An antibody Fv against a CheW-like protein from Azospirillum

A phenylalanine set among aspartates on a loop is the most distinctive residue of this site on the target, a CheW-like domain-containing protein from Azospirillum. All structures and binding outcomes here were computed, and none was measured.

Target sequence: MEAVEGERVAGYLILTDIEGRRHALRASTVLGISEADDFGDECLLQMPGGRLLRVKRSLDEILTWLC

Starting Fv: VH: EVQLVQSGAEVKKPGSSVKVSCKASGGSFSDKVFSWVRQAPGQGLEWMGAIRQDRDVTNYAQKFQGRVTITADESTSTAYMELSSLRSEDTAVYYCARSETLQSRLDYWGQGTLVTVSS VL: NFMLTQPHSVSESPGKTVTISCTRSSGSIVSSFVQWYQQRPGSAPTTVIYEDNKRPSGVPDRFSGSIDSSSNSASLTISGLKTEDEADYYCQSYDSSNSVLVFGGGTKLTVL

The two are predicted to dock like this:
């Protein structure tokens, strides 16, 4: 069964970045979320180690999935 | 149920301006993106620009930069598109369309407004 | 600042399968979602595919969307073709660098 973006599998949230690569992350590792454009279409997720993940989702969508 | 109702057809002379309205009902207004898309007779869809009022953000396709102005009035739930310096090639059906974000699908469309530019 | 290129027209017989391509000229097709719209004469467009491969409620499952990153293209596939599918079809994507929408040129589908 293929993991679907926005679902939790074994405690991991699945997200797809703007390069089409999939990421499985625990919600607790998301240190912050910033909008990446004026229309609110994309976000940057602040990850440990200074890493940024750019996703094609609005802040409201990501917050819904992290809950 | 969300509905977008546009102002009626217009006949304009070259060099003049046209302002088309798009009244939204049945949903929230200021947190949605309203795009304007035109279609010349027998031609394809052409995005002109969009507005999201709660963020005070507007953007235009480069082709229309300087000739198009898109505005919105939250109190009447109405978006507007004004196109100036009209030419005959501006003859088209002008649609308004709504989306949740700019990248999201245009999930509701107005009925279209025919603007005819002729001498 | 990219273009989306579609064939001008396609035709196929009822019951058969047709695929309409949508090729992105620069930048990667995967960087933004692709939507597909159907437009019948005299009517506003309606969505048949969004977020590359999802169908809105009420769209038959014979409509499907796909992405091919190697050819930098999206495709709309319509199986079990019906005469009611005869329409114009547009792909649409988002240019995140410029915050603008881009439509493909459109494809006229004829069902013979």
């Amino acid at each position: 069964m293929e993991a679907v973006e926005g679902e939790r599998v074994a405690g991991y949230l699945i997200l797809t970045d703007i390069e089409g690569r999939r990421h499985a992350l625990r919600a607790s590792t998301v240190l912050g979320i910033s909008e990446a454009d004026d229309f609110g279409d994309e976000c940057l997720l602040q990850m440990p180690g200074g890493r940024l993940l750019r996703v094609k989702r609005s802040l409201d969508e990501i917050l819904t999935w992290l809950c | 149920e969300v509905q977008l109702v546009q102002s009626g057809a217009e006949v304009k002379k070259p060099g003049s301006s046209v302002k088309v309205s798009c009244k939204a009902s049945g949903g929230s207004f200021s947190d949605k993106v309203f795009s304007w898309v035109r279609q010349a007779p027998g031609q394809g869809l052409e995005w002109m620009g969009a507005i999201r009022q709660d963020r005070d953000v507007t953007n235009y396709a480069q082709k229309f930069q300087g000739r198009v102005t898109i505005t919105a009035d939250e109190s009447t739930s109405t978006a507007y598109m004004e196109l100036s310096s009209l030419r005959s090639e501006d003859t088209a059906v002008y649609y308004c369309a709504r989306s949740e974000t700019l990248q999201s699908r245009l999930d509701y469309w107005g009925q279209g407004t025919l603007v005819t530019v002729s001498s | 600042n990219f273009m989306l290129t579609q064939p001008h027209s396609v035709s196929e017989s009822p019951g058969k399968t047709v695929t309409i391509s949508c090729t992105r000229s620069s930048g990667s097709i995967v960087s933004s979602f692709v939507q597909w719209y159907q437009q019948r004469p005299g009517s506003a467009p309606t969505t048949v595919i969004y977020e590359d491969n999802k169908r809105p409620s009420g769209v038959p499952d014979r409509f499907s969307g796909s992405i091919d990153s190697s050819s930098n293209s999206a495709s709309l596939t319509i199986s079990g073709l019906k005469t009611e599918d005869e329409a114009d079809y547009y792909c649409q994507s988002y240019d995140s660098s410029n915050s603008v929408l881009v439509f493909g040129g459109g494809t006229k589908l004829t069902v013979l």

Numbering is sequential along each chain and follows no antibody scheme. Antibody residues are labelled heavy or light, and unlabelled residues belong to the target.

In the starting model, that phenylalanine, F39, was surrounded by heavy V33, heavy L102 and much of CDR-H2, while the CDR-H3 backbone hydrogen-bonded to D41. Heavy R55 formed a salt bridge with E35, light F33 lay against K56 and R57, and light E51 paired with R57. This design was the first reference. Each variant was built on the current reference, compared with it, and replaced it only if predicted to be better.

Light F33S + light K54D was predicted to diminish binding. Serine gave up the ring's packing against K56 and R57, and aspartate removed a positive charge near R57 without finding a lasting partner. The pose shifted, giving CDR-H2 new salt bridges but costing light V30 its backbone hydrogen bond to K56. The lost packing may have outweighed any relief of repulsion.

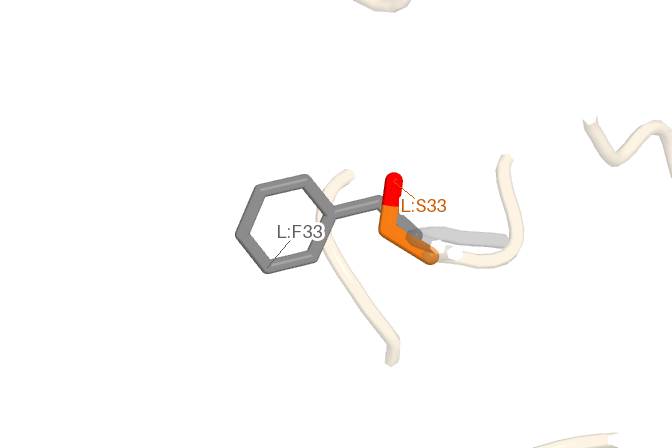
Light F33S, with the old binder laid onto the new pose, has its old side chain in gray and its new one in orange; target residues, blue in close-ups, are too distant to appear. Here and below, any dashes link polar atoms that lie close in one sampled model; a bond that most other predictions lack is treated as absent in the text.

With heavy Q103N + light S31W, predicted affinity decreased. The shorter amide kept the same contacts with D41. In CDR-L1, tryptophan leaned on E19, whereas serine had only grazed I18, E42 and K56. These contacts do not explain the decline.

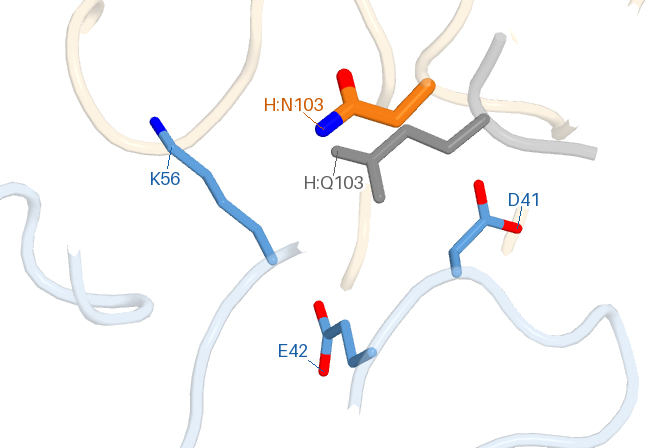
Heavy Q103N is shown with target D41, E42 and K56.

The light F33Y + light S96Q variant was predicted to bind more weakly. Tyrosine stayed against K56 and hydrogen-bonded to E5 and R57, and the new glutamine bonded to E42. However, the ring no longer packed against R57, and light Y94 came off D41. Exposed hydrogen bonds compete with water and may have been poor compensation.

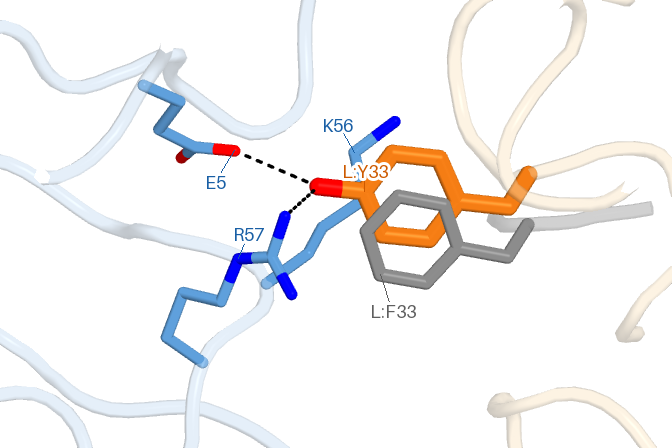
Light F33Y is shown with target E5, K56 and R57.

Heavy V57I + light S32N made binding less likely, by the model. Isoleucine covered D38 and F39 as valine had, and asparagine gained a hydrogen bond to E42. Heavy Q103 picked up contacts with E42 and K56 but lost its backbone bond to D41, a possible cause, while heavy R55 left F39.

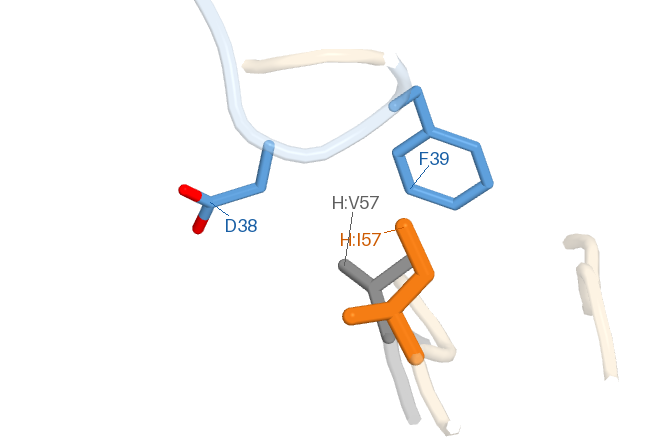
Heavy V57I appears beside target D38 and F39.

Heavy L102H + heavy Q103L was predicted to boost binding and became the reference. In effect, the leucine moved one step along CDR-H3, still touching F39 and bonding to D41 through its backbone. Histidine packed against D41 and hydrogen-bonded to it. Further bonds formed from the heavy S104 backbone to D41, light Y94 to D37 and light S96 to E42. The pair probably served the acidic loop better while keeping a hydrophobic partner for F39.

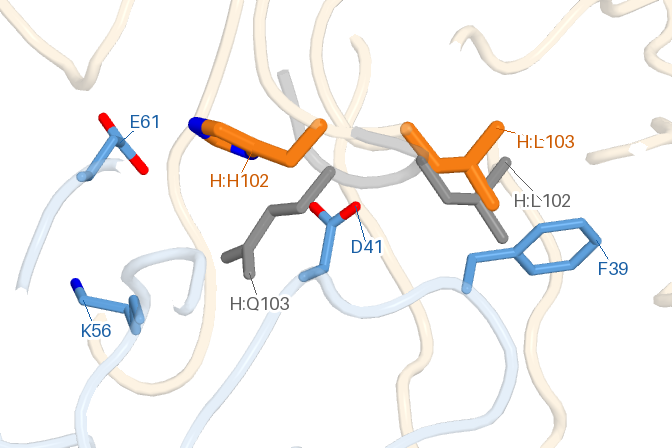
Heavy L102H + heavy Q103L is shown with target F39, D41, K56 and E61, the old binder laid onto the new pose.

Light S32D + light Y94V was predicted to be very harmful. Aspartate placed a negative charge near E42. Valine, short and without a hydroxyl, lost the tyrosine's hydrogen bond and packing with D37 and scarcely reached D41. Either substitution could account for the damage.

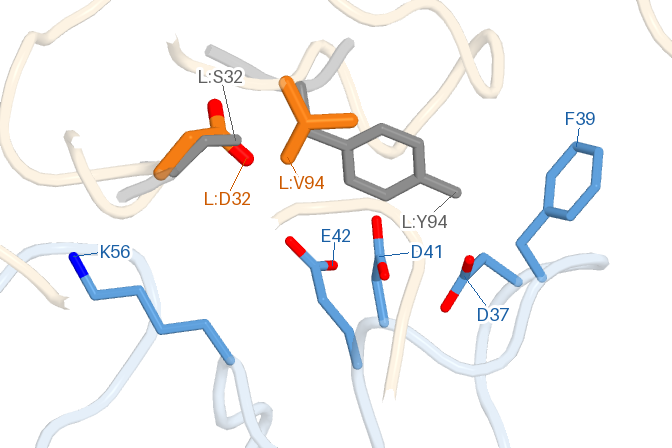
Light S32D + light Y94V is shown with target D37, F39, D41, E42 and K56.

For heavy R52M + light Y94I, predicted affinity decreased. Methionine still touched F39 but could not replace arginine's hydrogen bond to its backbone. Isoleucine retained contact with D41 but not D37. Both replacements of light Y94 thus lost D37, suggesting that the tyrosine mattered, although neither was tested alone.

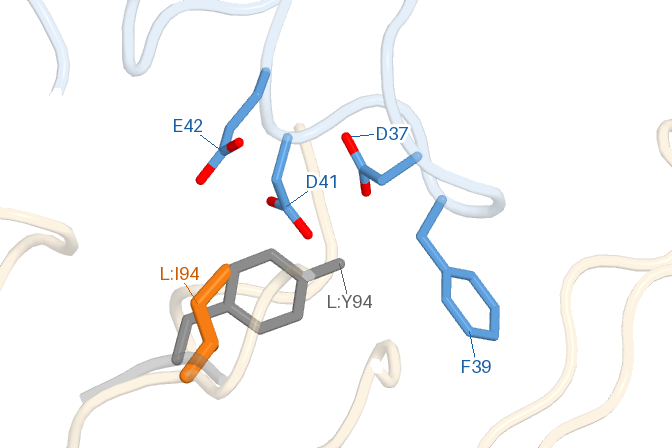
Light Y94I appears with target D37, F39, D41 and E42.

The heavy V33I + light S31N variant was predicted to bind more tightly, and both substitutions were carried forward. Isoleucine offered F39 a little more hydrocarbon. Asparagine turned a glancing contact into packing against I18 and a hydrogen bond to its backbone. Heavy H102 also settled against R57 and E61. Together these gains apparently outweighed the loss of hydrogen bonds from heavy R52 to the F39 backbone and from heavy H102 to D41.

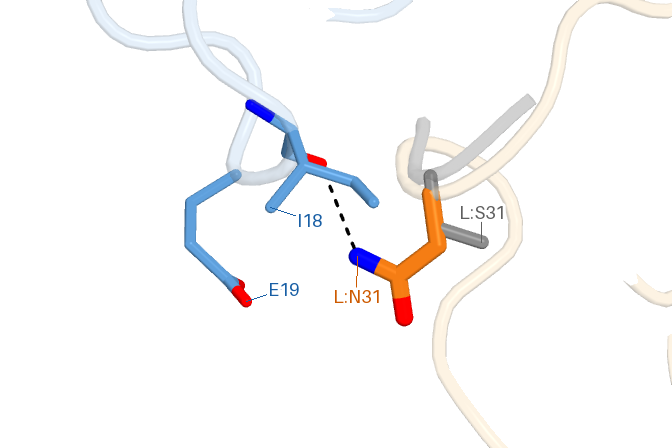
Light S31N is shown beside target I18 and E19.

Heavy L103R + light S99R was predicted to diminish binding sharply. The heavy-chain arginine hardly engaged F39 or D41, losing both the leucine's packing and its backbone bond. The light-chain arginine touched D37 instead of D38 and F39, and heavy H102 let go of R57 and E61. Despite the nearby acids, neither arginine formed a salt bridge, so there was probably little to pay for uncovering F39.

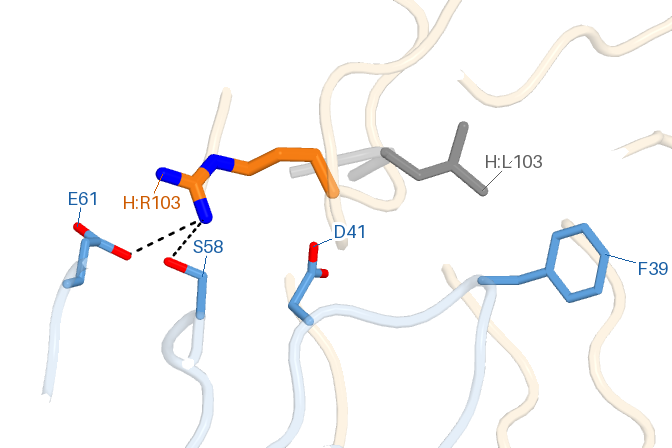
Heavy L103R is shown with target F39, D41, S58 and E61.

With heavy I33W + heavy V57M, the Fv was much less likely to bind, by the model. Tryptophan touched F39 and bonded to its backbone, but heavy A50 and heavy R52 lost their contacts with that residue, and methionine reached only D38. The bulky indole plausibly crowded the pocket around F39.

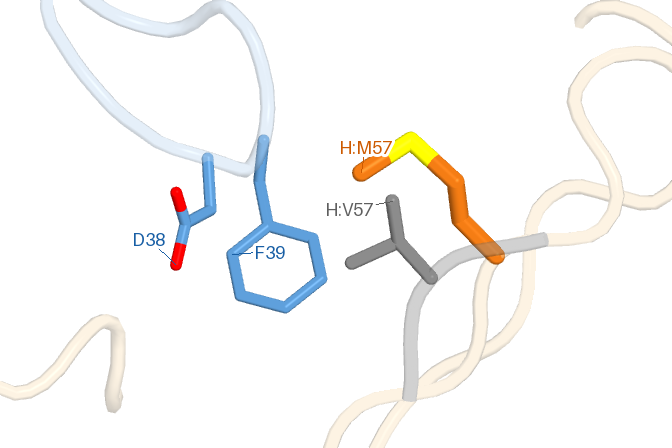
Heavy V57M appears beside target D38 and F39.

Heavy I33W + heavy R52G was predicted to be very harmful. Both original side chains had lined the F39 pocket, but the variant could not be placed reliably on the target, so its contacts are unknown. Removing the arginine side chain evidently did not rescue a design carrying this tryptophan.

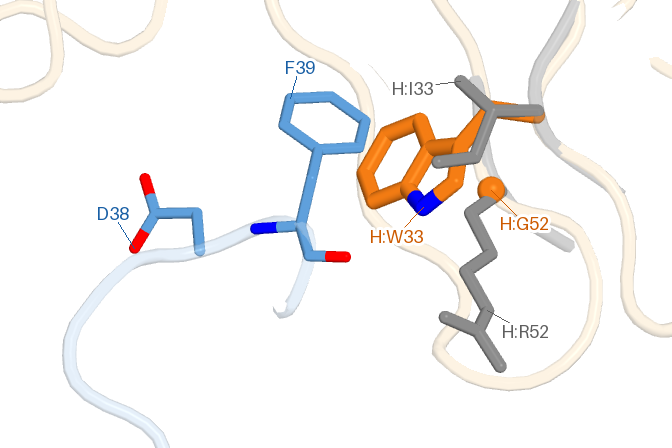
Heavy I33W + heavy R52G is shown with target D38 and F39, the variant laid onto the reference pose.

With heavy S104N + light S99Q, predicted affinity increased, and this variant became the reference. In CDR-L3, serine had rested against D38 and F39; glutamine lay along D37 and D38 and hydrogen-bonded to both the backbone and side chain of D38. Heavy N104 kept the backbone bond to D41 but lost serine's side-chain bond, and light S96 lost its bond to E42. The longer neutral amide at D38 is the likelier source of the gain, though no variant isolated it.

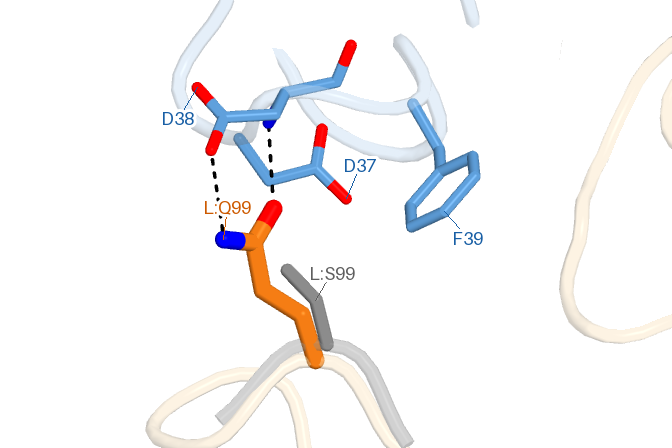
Light S99Q is shown with target D37, D38 and F39.

The light F33D + light K54T variant was predicted to bind more weakly. Aspartate replaced aromatic packing with salt bridges to K56 and R57, but light E51 lost its own bridge to R57. Threonine removed the like charge near R57 and made no stable contact. All variants replacing light F33 fared worse, which suggests that these long basic side chains were better met by a plain ring.

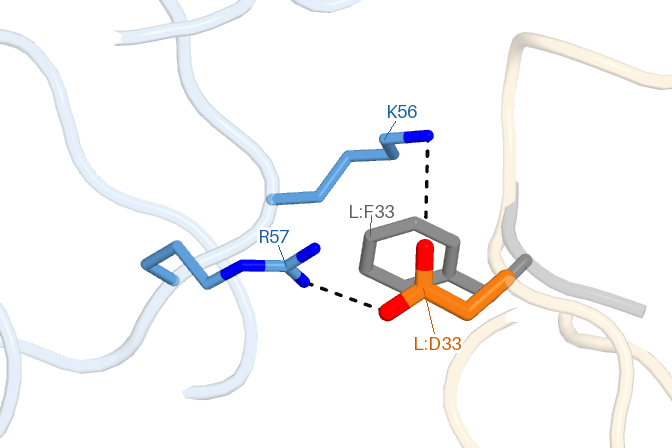
Light F33D appears beside target K56 and R57.

Heavy R55Y + heavy L103Y decreased predicted affinity greatly. Heavy Y55 touched E35 and F39 but exchanged the E35 salt bridge for a hydrogen bond. Heavy Y103 preserved the leucine's contacts and also pressed on D41, while heavy H102 lost its packing with D41 and S58 and traded its bond to the D41 backbone for one to the side chain. The missing charge pair and crowding in CDR-H3 are both plausible causes.

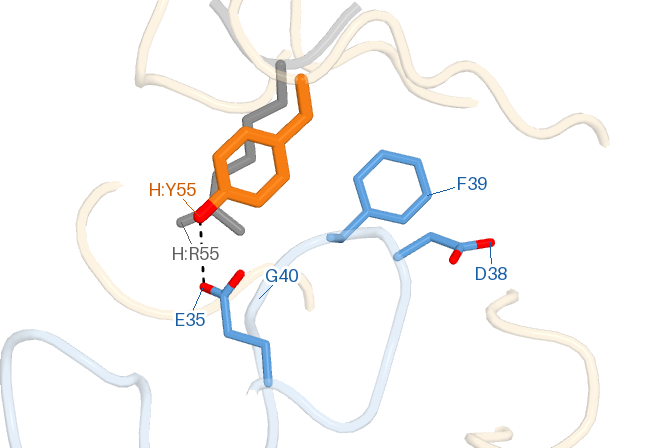
Heavy R55Y is shown with target E35, D38, F39 and G40.

Heavy H102Y + light N31Y was predicted to bind far more weakly. Heavy Y102 kept much of the histidine's footprint, including the hydrogen bond to E61, but lost packing there and the bond to the D41 backbone. Light Y31 rested on E19 and abandoned I18. Each substitution removed a bond to the target's main chain, which the smaller side chains were probably better sized to make.

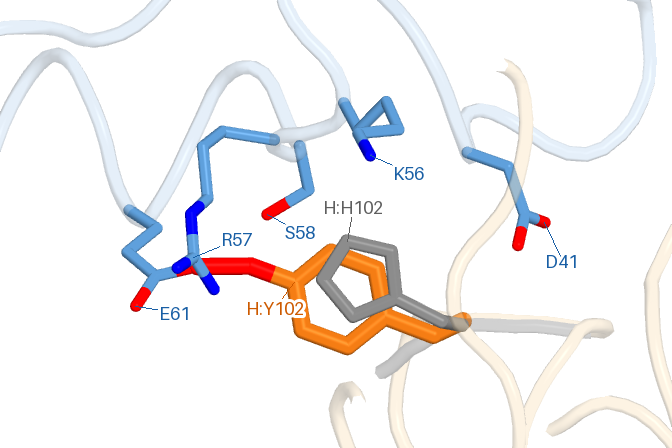
Heavy H102Y is shown with target D41, K56, R57, S58 and E61.

The best design overall combined heavy V33I + L102H + Q103L + S104N with light S31N + S99Q. It was predicted to bind far more tightly than the starting Fv, and its interface was modelled with confidence.

Final Fv: VH: EVQLVQSGAEVKKPGSSVKVSCKASGGSFSDKIFSWVRQAPGQGLEWMGAIRQDRDVTNYAQKFQGRVTITADESTSTAYMELSSLRSEDTAVYYCARSETHLNRLDYWGQGTLVTVSS VL: NFMLTQPHSVSESPGKTVTISCTRSSGSIVNSFVQWYQQRPGSAPTTVIYEDNKRPSGVPDRFSGSIDSSSNSASLTISGLKTEDEADYYCQSYDSSNQVLVFGGGTKLTVL

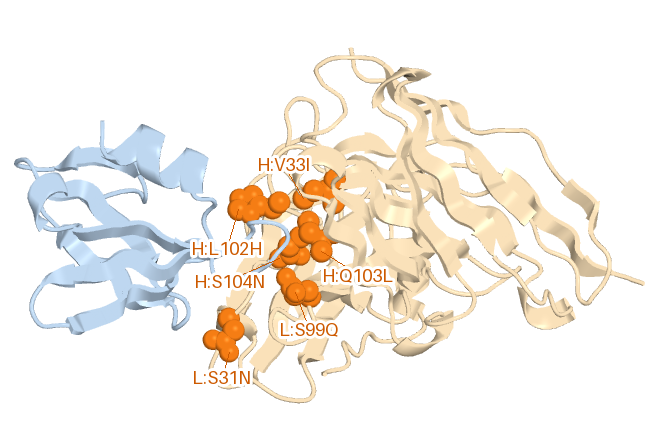
The final complex has the target in pale blue and the Fv in pale orange, with side chains that differ from the start as orange spheres.

The predictions favored a snug pocket for F39, with medium-sized aliphatic side chains at heavy I33, heavy V57 and heavy L103, completed by heavy A50, heavy R52 and heavy N59. For the surrounding acids they favored mostly neutral hydrogen-bond donors: the CDR-H3 backbone at D41, light Y94 at D37, light Q99 at D38, and heavy H102 between the D41 backbone and E61. At the edges, the preferred design had a positive charge at heavy R55 for E35, a small amide at light N31 for the I18 backbone, a plain aromatic ring at light F33 against K56 and R57, and an acid at light E51 for R57.

Because substitutions came in pairs, these individual preferences remain inferences. The predictions argued against tryptophan or an added arginine in the F39 pocket, large aromatics in place of light N31, heavy H102 or heavy L103, an acid beside E42, and aliphatic replacements for light Y94. New polar contacts were not enough by themselves, and the favored variants gained theirs while keeping F39 enclosed and the CDR-H3 backbone on D41.